# Design review: a minibinder for a Sel1-repeat protein from Chondrus crispus

Target sequence: MVNLGNLLKQGGEGVERDAVRAVALYDRAMAEGNSGNATCNLAMMLRDGAEGVERNAVRAVELFEMDIKERKQSKSMVCLGNMMRDGADGVARDTDRAIQLYEMAVEKDNNAEAVAQLAALQRDRSDGSTRDEGE

Starting binder: SERMRIKVGLGAKILDAVGDDHDLGARIMTELAALLQGMKTGDKAGTEAAADALKAFKASTDNPKLKEALRLVLEYKDNN

Predicted starting complex, target first:
């Protein structure tokens, strides 16, 4: 099910993409105390940036952490794990934390992307290759 | 943990076998995850549906590494 914020984020079905309005709708949902997916979706938009929406990796991290704490969502664990794996402006790379987050997502619901990320890390070590962390 | 290491190991064998075929890799990893989750929650119907999908992948490929990886996944299901 796609809510109005998600439709404005992606565009389609006769609705022009409008990232600024999508952010406003996500902010409103969070302010009303029943955010649903809005916290995770806002975090992804701030992580990536969009037209009219400045990238803010620090705020994205805070929102993913909030969603993990409040909803224990494995999607947010994986997204935050990816940010810790890669680093971002204002967010230091932290591979150990990324691994912990992927493990949490596997423990929560065997999240497919989390298994894949851990598997990729194990495959690199088993092949004797040095993993490039993407400084 | 031992269970985490086994799950990750099974995933690693799949990824090694599919190589750059990222779409196939993603599809198979989705079914592995569904299998593991069904086993964890006791969802027998969901477990068998995921197992059937994995068997179909195994039957449809002539890649021997992928056949072996899928055999190991199905063996894990049978032993757990």

The site on this Sel1-repeat containing protein comprises two helical stretches, E103 to K108 and A112 to R123, joined by a loop carrying D109 and N110. The 80-residue binder faces it with helices 1 and 2. Every residue numbered above 100 belongs to the target, and the others belong to the binder. Nothing here is measured: all structures and effects on binding are predicted.

## The target loop and its partners

Step 1 makes the change K7D, and predicted affinity falls sharply from that of the starting design. K7, on helix 1, hydrogen-bonds to target N110, while the aspartate variant has no reliable bound arrangement. A short, acidic side chain probably cannot replace lysine's reach and hydrogen-bond donor.

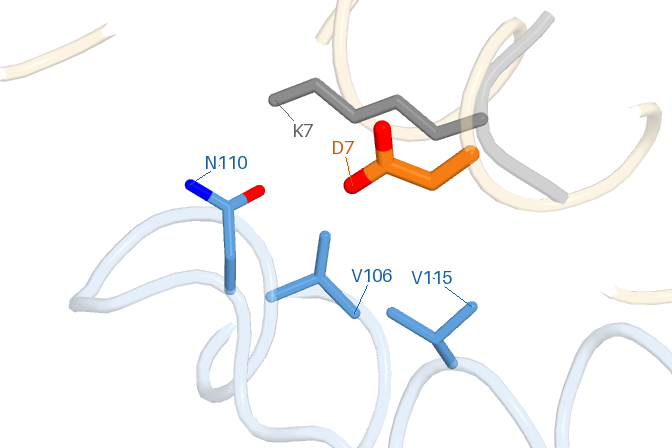
K7D laid onto the earlier pose, with the old side chain gray, the new one orange and target V106, N110 and V115 blue. The close-ups each come from a single predicted structure, whose polar contacts are dashed; the text counts only contacts that most of the models share.

Step 2 is L36V, which I read as a large predicted loss. L36, on helix 2, rests against target N110, and with valine the binder cannot be placed with confidence. Valine may be too short to reach the loop.

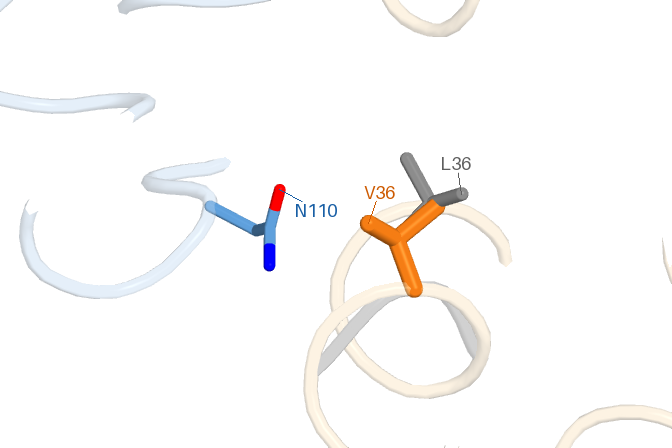
L36V laid onto the earlier pose, beside target N110.

Step 3 combines A33N and Q37K, and modelled binding is much reduced. On helix 2, A33 originally sits against target A112, while Q37 touches D109 and hydrogen-bonds to N110. In the variant the pose shifts: N33 meets N110, and K37 only grazes E107 and K108. K7 trades its hydrogen bond to N110 for one to the V106 backbone, M29 leaves A116, and L36 leaves N110. Neither change can be blamed alone.

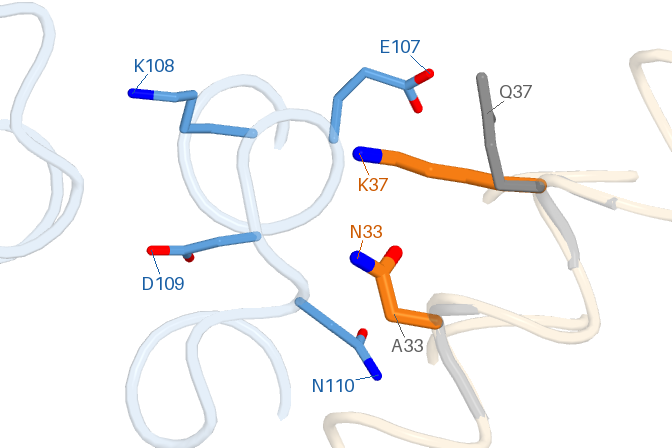
A33N and Q37K, with the old binder laid onto the new pose, near target E107, K108, D109 and N110.

## The target helix from A112 to R123, and a position off the interface

With A12E in step 4, predicted affinity is about maintained. A12, on helix 1, lies against target A119. Glutamate instead reaches Q122 and R123 and hydrogen-bonds to Q122. These polar contacts may simply offset the lost one, and the change is not kept.

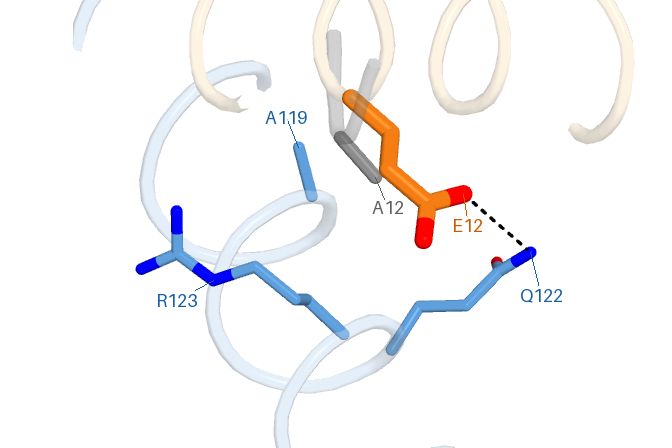
A12E with target A119, Q122 and R123.

Step 5, A33V, amounts to a heavy loss in predicted binding. Alanine fits against target A112, whereas valine leaves no dependable model of the complex. Together with step 3, this suggests room for little more than a methyl group.

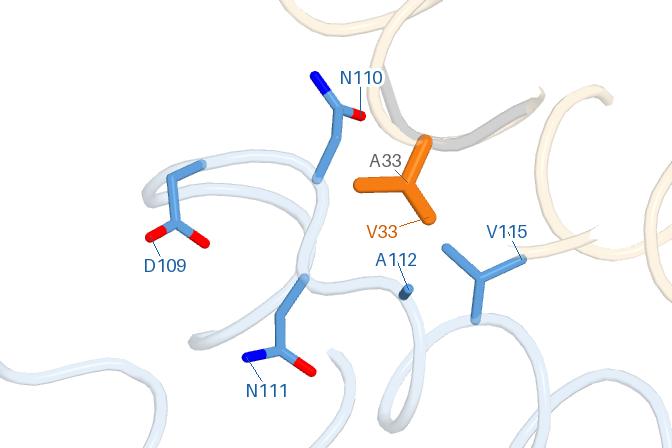
A33V laid onto the earlier pose, among target D109, N110, N111, A112 and V115.

After L72E in step 6, computed binding is essentially unchanged. This helix 4 position makes no lasting target contact as either leucine or glutamate, which probably explains the indifference. The starting sequence remains the best design so far.

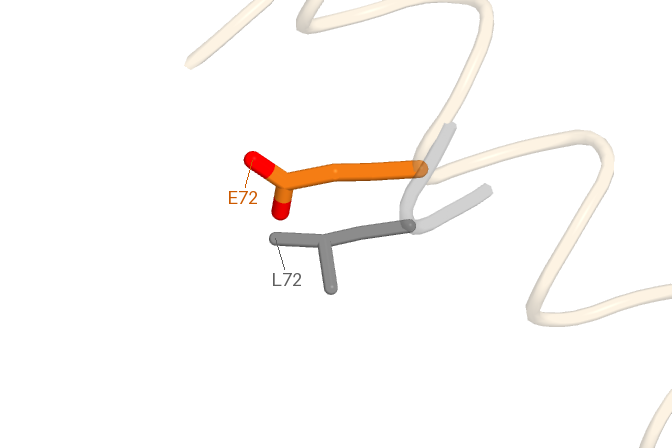
L72E, with no target residue close enough to be drawn.

## Binder helix 1 and the contacts around N110

Step 7 pairs G11A with L36F, and predicted affinity increases. Position 11 only brushes target V115 and A119 before and after, and F36 leans on N110 as leucine does. Binder L15 also gains contact with A120 and loses A116. Alanine may steady helix 1, and the aromatic ring may cover the loop more broadly, but their contributions are not separated. Both changes are carried forward.

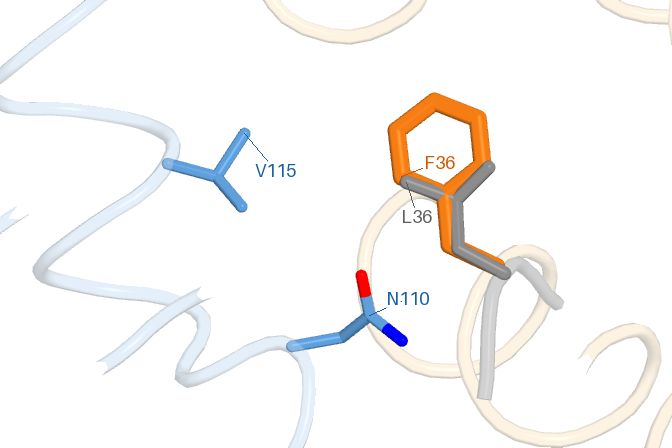
L36F with target N110 and V115.

Step 8 is V8Q, to my eye a major predicted loss against this new best design. V8, on helix 1, nestles against target L118, A119 and Q122, and the glutamine variant finds no convincing placement. A polar amide is probably a poor match for this largely nonpolar patch.

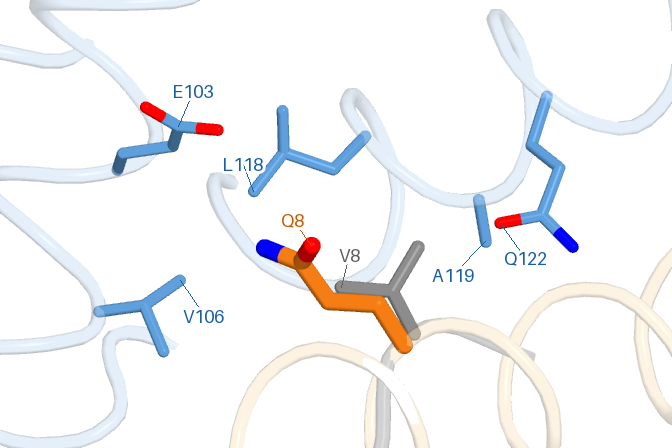
V8Q laid onto the earlier pose, near target E103, V106, L118, A119 and Q122.

Modelled binding after A12I, step 9, is greatly reduced. Isoleucine keeps alanine's contact with target A119 and adds R123, so the contacts do not explain the drop. Nor does size alone, since glutamate is tolerated in step 4. Branching next to the backbone may be the difficulty.

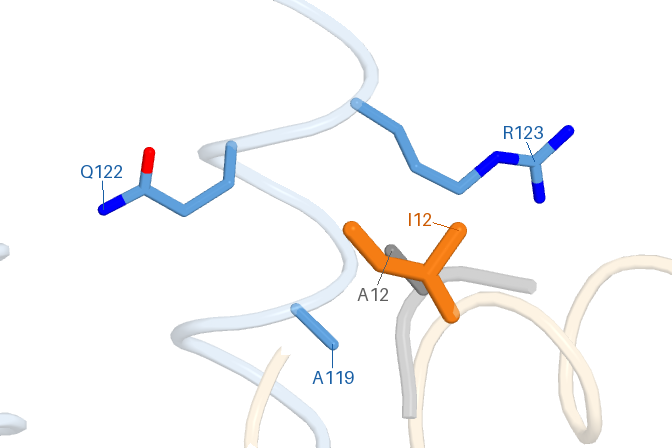
A12I with target A119, Q122 and R123.

Following F36S in step 10, expected affinity decreases steeply. The ring that lies against target N110 is gone, and the bound position becomes uncertain. With leucine and phenylalanine favored over valine and serine, position 36 appears to need a large hydrophobic side chain.

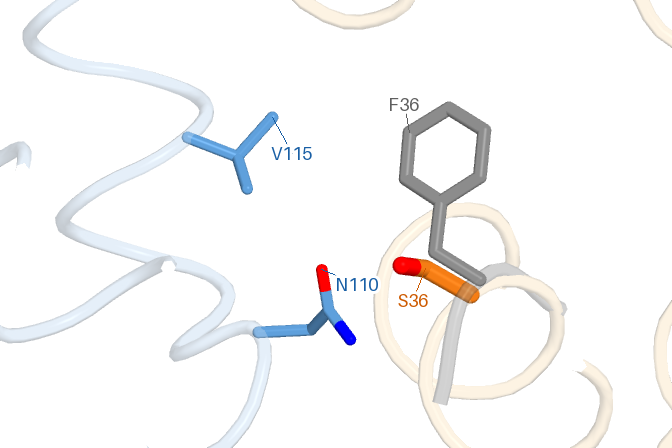
F36S laid onto the earlier pose, beside target N110 and V115.

Step 11, Q37H, comes out as a large predicted loss. Glutamine touches target D109 and hydrogen-bonds to N110, while histidine yields no trustworthy complex. Histidine can form hydrogen bonds too, but its rigid ring may not put them where the flexible glutamine does.

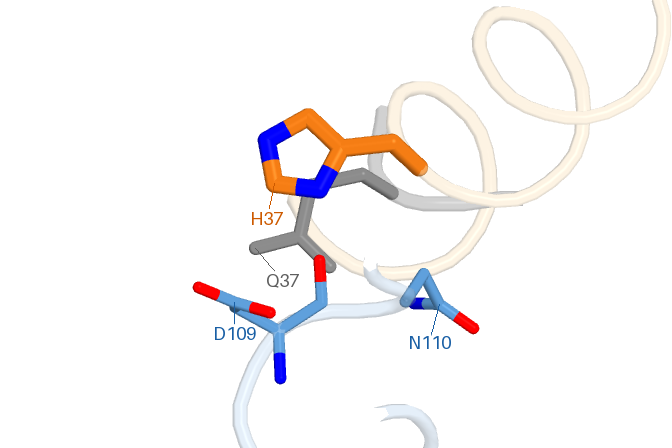
Q37H with target D109 and N110.

After K7Y in step 12, computed binding is far weaker. Lysine's hydrogen bond to target N110 gives way to one with that residue's backbone, and the ring lies against V106, N110 and V115. Meanwhile F36 loses N110, and L15 moves from A119 and A120 to A116. The ring seems to win its contacts at the expense of others, so K7 stays.

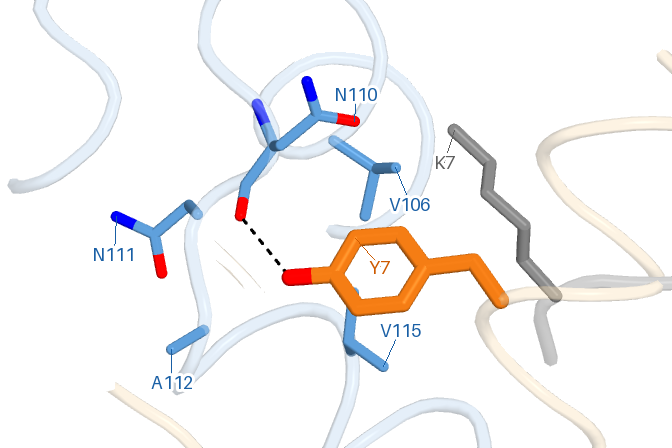
K7Y among target V106, N110, N111, A112 and V115.

## The target surface around V115, A116 and A119

Step 13 introduces M29I, and predicted affinity rises over the best design so far. Both side chains reach from helix 2 to target V115 and A116, so the contacts alone do not explain the gain. The less flexible isoleucine may fit this nonpolar surface while giving up less freedom of motion. It is kept, joining G11A and L36F.

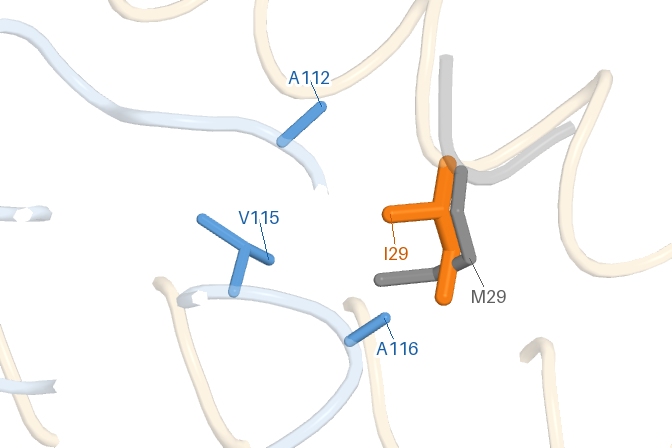
M29I with target A112, V115 and A116.

Step 14 combines L15K and Q37N, which I see as a severe predicted loss. K15, on helix 1, retains leucine's contacts with target A119 and A120 but brings a charge to them. The shorter N37 only skims D109 and N110, without glutamine's hydrogen bond. Either change, or both, could be responsible.

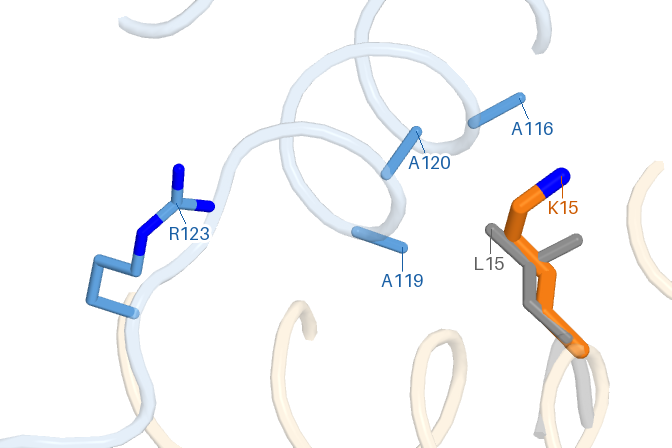
L15K with target A116, A119, A120 and R123.

With A12P and D16N in step 15, expected binding is strongly reduced. Beforehand, A12 contacts target A119 and D16 lightly touches R123. Afterward, no reliable pose emerges. Proline's tendency to disrupt helices makes it the likelier cause, though neither change is tried alone.

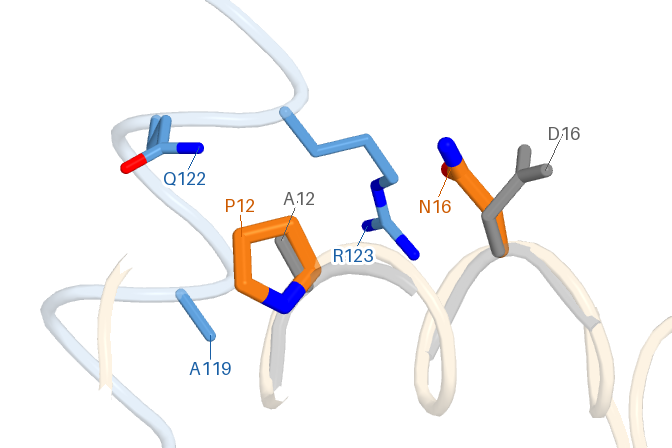
A12P and D16N laid onto the earlier pose, near target A119, Q122 and R123.

Step 16 is I29K, and predicted affinity drops far below that of the best design so far. Lysine leaves target V115 and A116 to touch A112 and form a salt bridge with E113. Binder V8 gains contact with A119 as L15 loses it. The salt bridge apparently does not repay the lost hydrophobic packing.

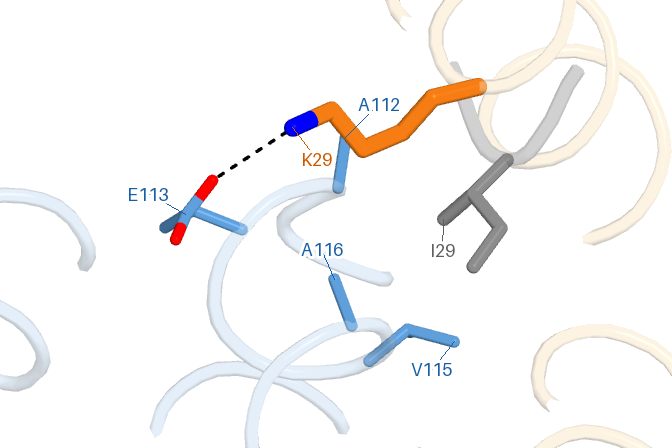
I29K with target A112, E113, V115 and A116.

## The whole interface

The best design overall comes from step 13. It carries G11A, L36F and M29I and is predicted to bind far better than the start, with a confidently modelled interface.

Final binder: SERMRIKVGLAAKILDAVGDDHDLGARIITELAALFQGMKTGDKAGTEAAADALKAFKASTDNPKLKEALRLVLEYKDNN

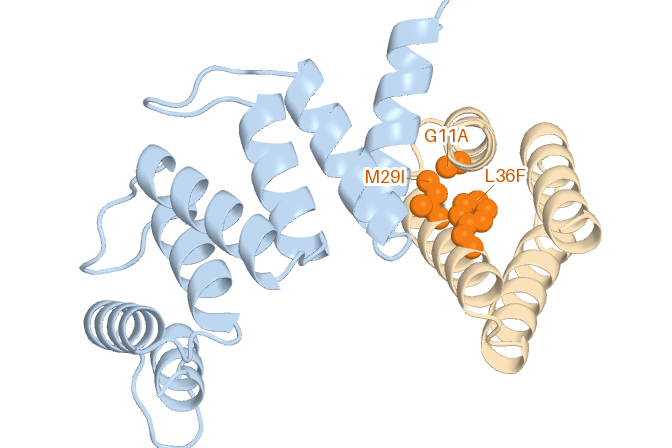
The final complex, with the target pale blue, the binder pale orange and the side chains that differ from the start as orange spheres.

At the target loop, the predictions favor surrounding N110 with hydrogen bonds from binder K7 and Q37 and a large hydrophobic residue at 36, where phenylalanine does best in company with A11. Binder M4 lies against E103, V106 and E107, and K40 hydrogen-bonds to the backbone of E107 and K108, but alternatives at these positions are untested.

Along the target helix, the predictions favor nonpolar partners: V8 against L118, L15 against A119 and A120, I29 against V115 and A116, and alanines at 33 and 12 facing A112 and A119. Glutamate is tolerated at 12 and, away from the interface, at 72. The predictions argue against enlarging A33, shrinking residue 36, replacing K7 or Q37, putting isoleucine or probably proline at 12, and placing polar or charged side chains at 8, 29 and possibly 15.